Biochemist: The target is a YdhG-like domain-containing protein from Enterovibrio: MRTDVEEKLNSFPTQVRNALFSITSEIEKVAEKIGKNVDTSLKWGQPSFVVKGGTAVRLDWDAANPDYVIILFHCQTQLIETFREVMPEAFIYKGKRAIWLPINQPVPNEYLNTCIEVAFTYKSRKGLFLLGL

The starting minibinder is: NNFGGLSPEDKENMRLYLEAKALMSIMSGEEAYKILKKKLRAKGLTDDEIYEKLDKVLEMMDQ

The two are predicted to dock like this:
């Protein structure tokens, strides 16, 4: 993980930081499973994670919504639309690009891993019905 | 005219992009984002609409 991304993740309040690091752990597990290296960066100060052949997974938190971390996907990928159709009860989906994840509840890692894997294999799934889900 | 001028939405995206570039000439991308987000909230955009607009600007800045 790039030093500035790690510093950004460590800058959040403790409960938020713990939730974000739990998500980054799942990101690394999925990348390893599919045999790819994660490129990390900051976009708008938001930790961004991408692999070759995929689309970025970005993480955010804003004090205006303190009880949620936000997972962002590019809206043109139709990821959120697909996840809302296939796994409507897994997450709180907002707009065309966001999962809003409560930080005071267990993360549904199995569903989260599916979302990350679809994002990281996006180029091979683009154009498939429901992205091959 | 298939090569006509920018739509109202494209003009707004370009204006926001230029504003972002100006801010980033003197501050970090994170600081610029906070300023732009506050401005868009003051105009009445929801957080979802703000993510949409500023992610579009980010896309324009990447190349």

Structural biologist: All structures and binding changes here are computed predictions rather than measurements.

Biochemist: In the binder's helix 3, Glu52 and Asp62 form salt bridges with target Arg97 and Lys43, respectively. Is E52N/D62Q predicted to be enhancing, neutral or detrimental?

Structural biologist: Enhancing, so this design becomes the parent for further mutations. Asn52 hydrogen-bonds to Arg97, while Gln62 only grazes Lys43. Binder Asp48 shifts from target Lys94 to Lys96 and Arg97, and binder Leu54 settles against target Trp44, though contacts with target Asn65 and Ile70 go. Neither mutation can take the credit alone.

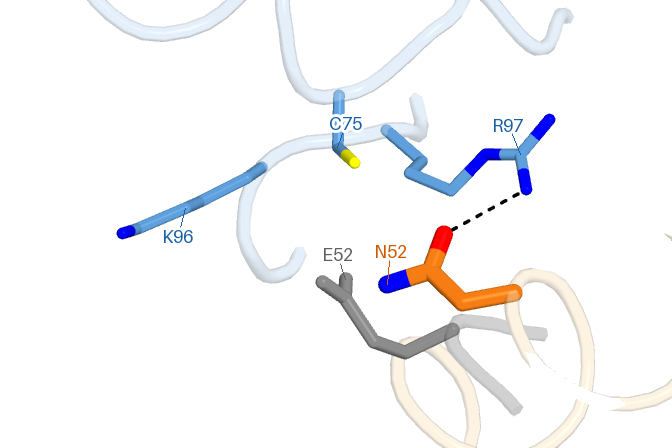
E52N, with the old side chain gray, the new one orange, and target Cys75, Lys96 and Arg97 blue. In every panel, a dashed line is a polar contact in that particular model; only those that persist from model to model count as bonds in the text.

Biochemist: N52D puts a charge on that hydrogen-bonding partner of Arg97. Is it predicted to bind more tightly than the parent?

Structural biologist: No, more weakly. Asp52 makes a salt bridge with Arg97, but binder Asp48 stops resting against that arginine. The new pairing may not repay the lost packing.

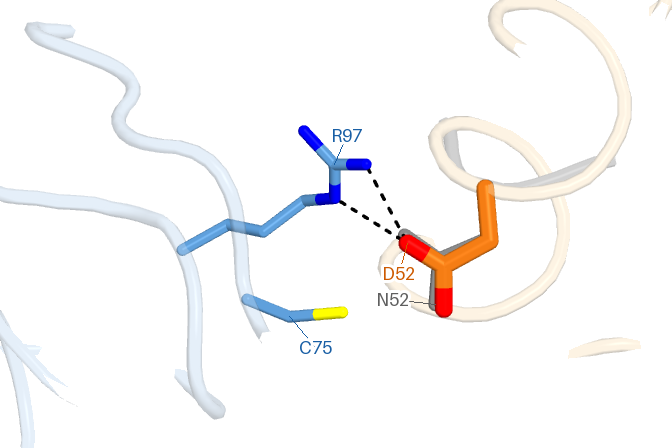
N52D beside target Cys75 and Arg97.

Biochemist: Binder Asp48 lies against target Gly95, Lys96 and Arg97, hydrogen-bonding to the Lys96 backbone. Does D48E show enhanced predicted affinity?

Structural biologist: No, comparable, so Asp48 stays. Glu48 loses the packing against Lys96 but keeps the backbone bond and the other contacts, which suggests this loop accommodates either acid.

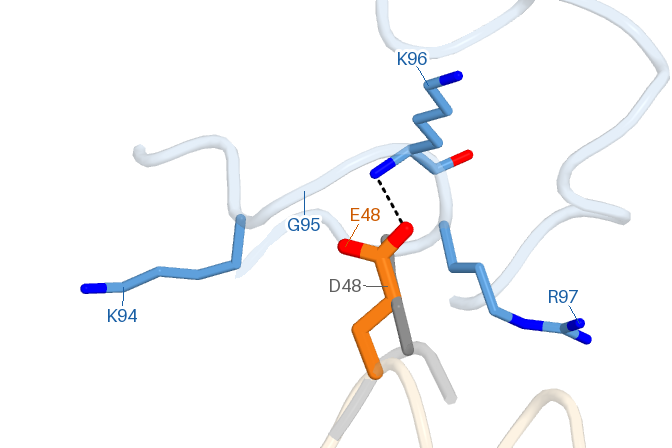
D48E beside target Lys94, Gly95, Lys96 and Arg97.

Biochemist: Lys37, in binder helix 2, forms a salt bridge with target Asp62, and Val57, in helix 3, touches target Trp44. How do the predictions classify K37Y/V57M?

Structural biologist: As strongly detrimental. No reliable bound arrangement emerges, so I can't describe new contacts. Losing the charge pair or crowding Trp44 could each be responsible.

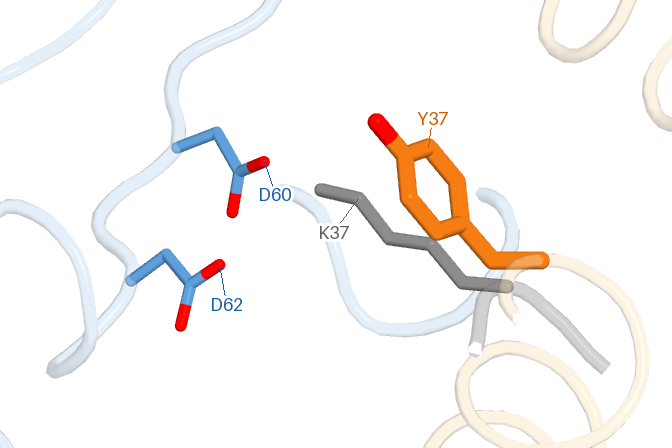
K37Y near target Asp60 and Asp62.

Biochemist: K37E/V57I changes the same partners of target Asp62 and Trp44. Is tighter binding expected?

Structural biologist: No, far weaker, with the binder's placement uncertain. Glu37 would plausibly repel target Asp60 and Asp62, although the larger Ile57 may contribute too.

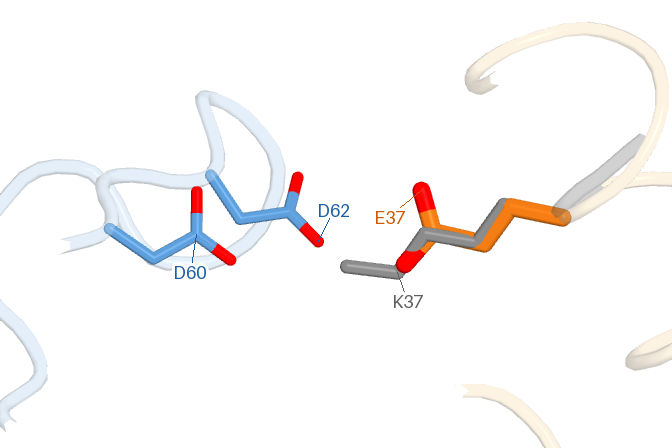
K37E overlaid on the parent's pose, near target Asp60 and Asp62.

Biochemist: Binder Glu30, in helix 2, pairs with target Lys8, while Glu59, in helix 3, has no consistent partner in the parent. Does E30K/E59D enhance modelled affinity?

Structural biologist: No, it falls sharply, and the complex is poorly defined. Facing Lys8 with another positive charge is a likely cause, but the two mutations aren't separated.

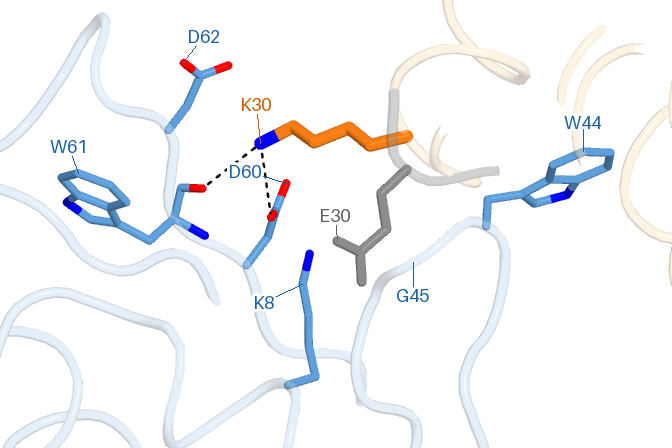
E30K with target Lys8, Trp44 and Gly45 among the surrounding residues.

Biochemist: Tyr33, in binder helix 2, leans on target Trp44 and hydrogen-bonds to target Gln46. What is the predicted effect of Y33M?

Structural biologist: Highly detrimental, leaving no trustworthy pose. Methionine has neither the ring nor the hydroxyl, so it probably can't fill tyrosine's double role.

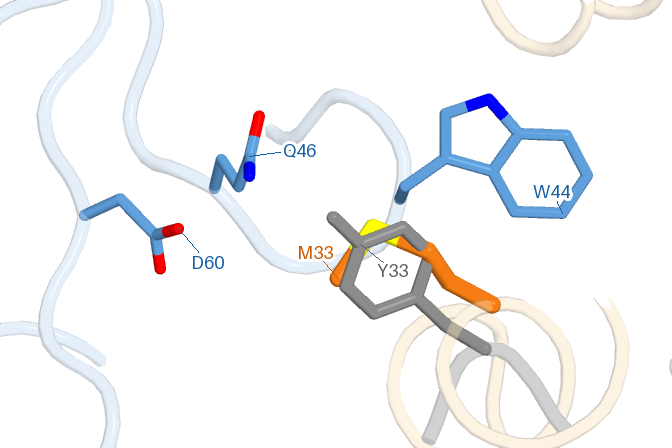
Y33M beside target Trp44, Gln46 and Asp60.

Biochemist: Asp55, in binder helix 3, forms salt bridges with target Arg58 and Arg97. Is D55E computed to bind more tightly?

Structural biologist: No, much more weakly, and its contacts can't be assigned. The charge is unchanged, so I suspect the extra methylene moves the carboxylate out of position between the arginines.

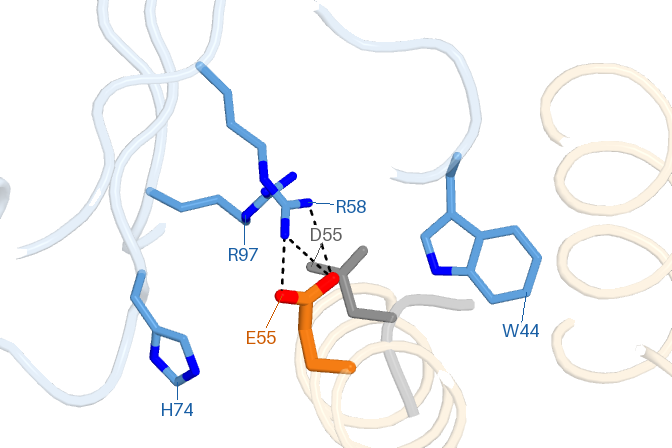
D55E among target Trp44, Arg58, His74 and Arg97.

Biochemist: Binder Asn52 still hydrogen-bonds to target Arg97. Does N52L improve predicted affinity over the parent?

Structural biologist: No, it is greatly diminished, with no dependable binding mode. Leucine is roughly asparagine's shape, but its side chain can't hydrogen-bond, which points to a need for polarity here.

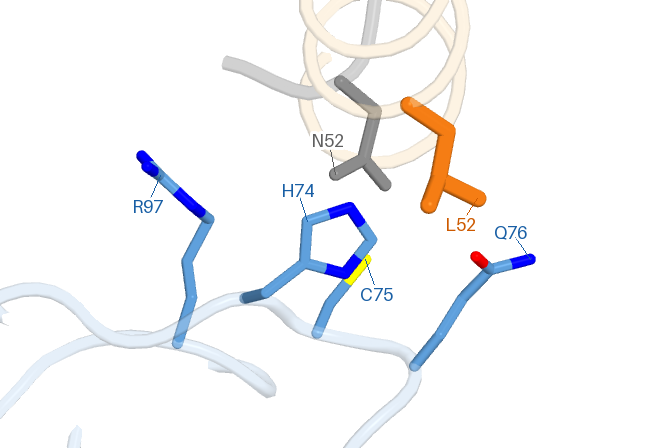
N52L near target His74, Cys75, Gln76 and Arg97.

Biochemist: And N52I, at the same contact with Arg97: enhancing, neutral or detrimental?

Structural biologist: Severely detrimental in the prediction, again without a clear pose. Both isomers fare badly, so placing hydrocarbon beside the charged arginine seems a likelier problem than the branching pattern.

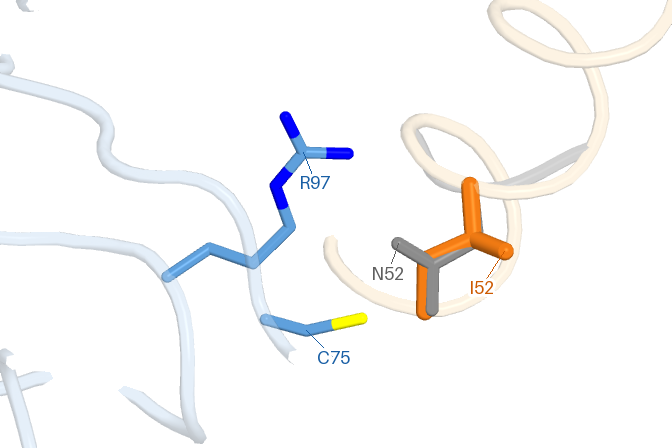
N52I overlaid on the parent's pose, near target Cys75 and Arg97.

Biochemist: Gly29, in binder helix 2, hardly reaches target Trp44. Is G29Q expected to bind more tightly?

Structural biologist: Yes, and it becomes the parent. Gln29 lies against Trp44 and hydrogen-bonds to its backbone, although binder Met61 loses touch with that tryptophan. Glutamine apparently spans a gap that glycine leaves empty.

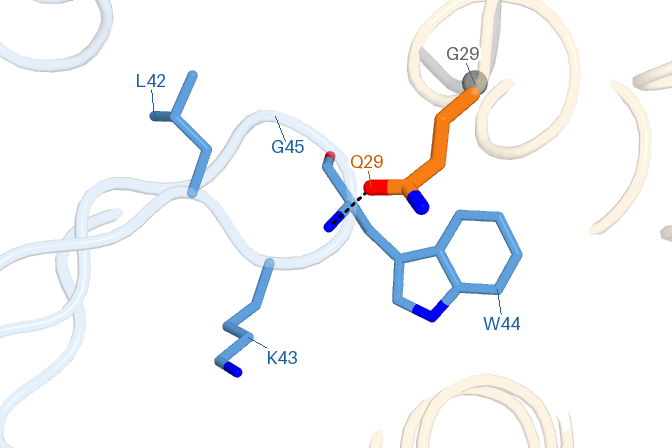
G29Q beside target Leu42, Lys43, Trp44 and Gly45.

Biochemist: Tyr51, in binder helix 3, hydrogen-bonds to target Asp60 and rests on target Leu72 and Arg97. Does Y51F show enhanced computed affinity?

Structural biologist: No, it drops steeply. Phe51 keeps that packing and also touches target Arg58, but the Asp60 bond disappears, as does the bridge from binder Lys37 to target Asp62. The hydroxyl probably helps anchor the binder at this acidic patch.

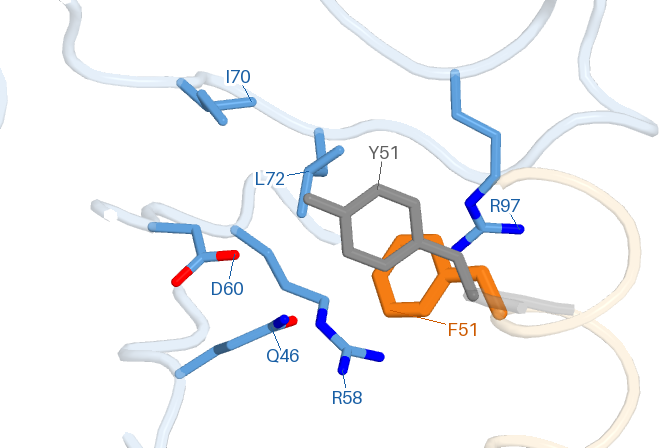
Y51F among target Arg58, Asp60, Leu72 and Arg97.

Biochemist: Leu54, in binder helix 3, meets target Trp44 through packing and a backbone hydrogen bond. How would you classify L54F?

Structural biologist: As enhancing predicted affinity, so it is carried forward. Phe54 keeps both interactions, and binder Met61 regains its contact with Trp44. The larger aromatic side chain may enclose the tryptophan more snugly.

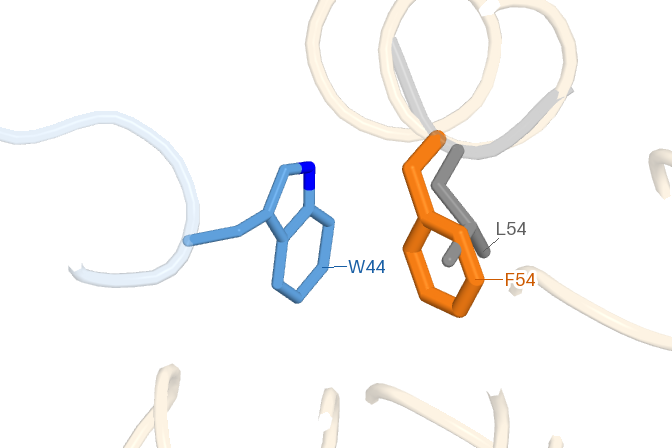
L54F beside target Trp44.

Biochemist: D55I replaces the binder aspartate that bridges target Arg58 and Arg97. Is modelled binding tighter than the parent's?

Structural biologist: No, far weaker, with no convincing docked structure. Isoleucine can't form either salt bridge. Together with D55E, this suggests that both charge and reach matter.

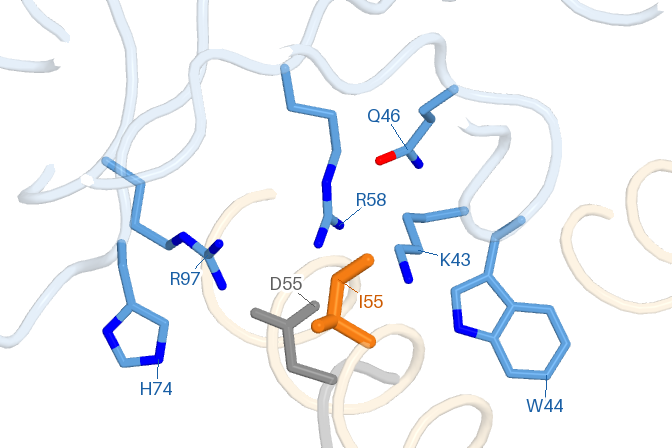
D55I overlaid on the parent's pose, near target Trp44, Arg58 and Arg97.

Biochemist: K37G/F54M alters the binder's salt bridge to target Asp62 and its ring against target Trp44. Is predicted affinity enhanced?

Structural biologist: No, diminished. Met54 keeps the packing and backbone bond, but Gly37 makes no lasting contact, and binder Arg41 also loses its bridge to Asp62. Those losses could explain it, though glycine's flexibility or the missing ring may matter too.

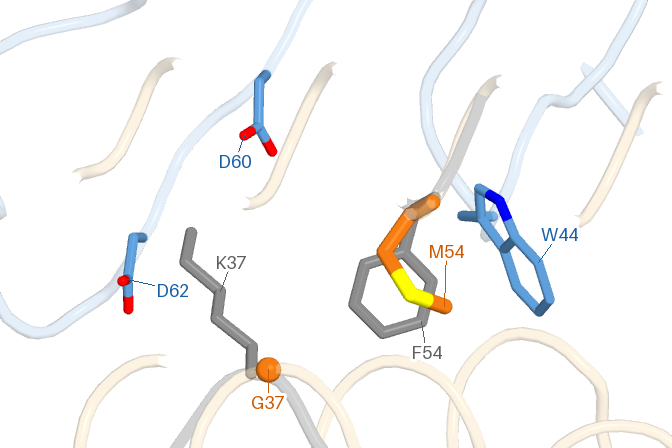
K37G/F54M with target Trp44, Asp60 and Asp62.

Biochemist: Binder Asp48 touches target Gly95 and Arg97 and bonds to the Lys96 backbone. Which way does D48T move predicted affinity?

Structural biologist: Downward, so the parent stands. Thr48 only brushes the target from Lys94 to Arg97. Unlike aspartate or glutamate, it seems to lack the reach or the carboxylate to engage that backbone.

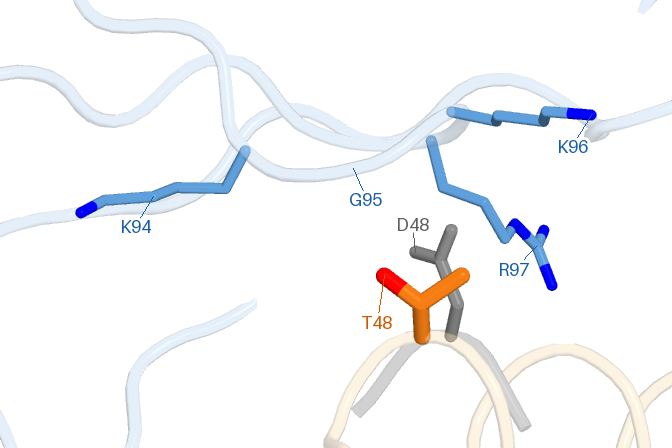
D48T beside target Lys94, Gly95, Lys96 and Arg97.

Biochemist: Which design is best overall?

Structural biologist: The one carrying G29Q/E52N/L54F/D62Q, which has a confidently modelled interface and is predicted to bind far better than the starting design: NNFGGLSPEDKENMRLYLEAKALMSIMSQEEAYKILKKKLRAKGLTDDEIYNKFDKVLEMMQQ

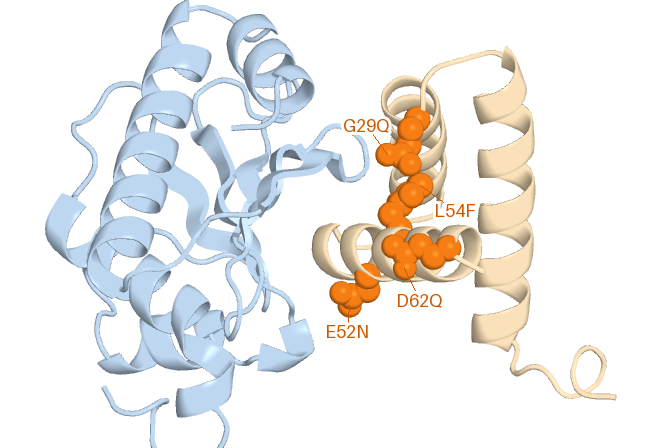
The whole final complex, with the target pale blue, the binder pale orange and the side chains changed from the start as orange spheres.

Biochemist: So what does this target want from a binder?

Structural biologist: The predictions favor surrounding target Trp44 with binder Met24, Tyr33, Val57, Leu58 and Met61, plus a phenylalanine at 54 and a glutamine at 29 that reaches the tryptophan's backbone.

Around that core, they favor closely matched polar groups on the binder: a short acid at 55 for target Arg58 and Arg97, a neutral amide at 52 for Arg97, either acid at 48 for the Lys96 backbone, and tyrosines at 33 and 51 for Gln46 and Asp60. Binder Glu30 opposite target Lys8, and binder Lys37 and Arg41 opposite target Asp62, also look worth keeping, though that evidence comes from paired mutations.

They argue against leucine or isoleucine at 52, lengthening or removing the acid at 55, threonine at 48, and giving up either tyrosine. Even an added salt bridge, as with Asp52, can lower predicted affinity.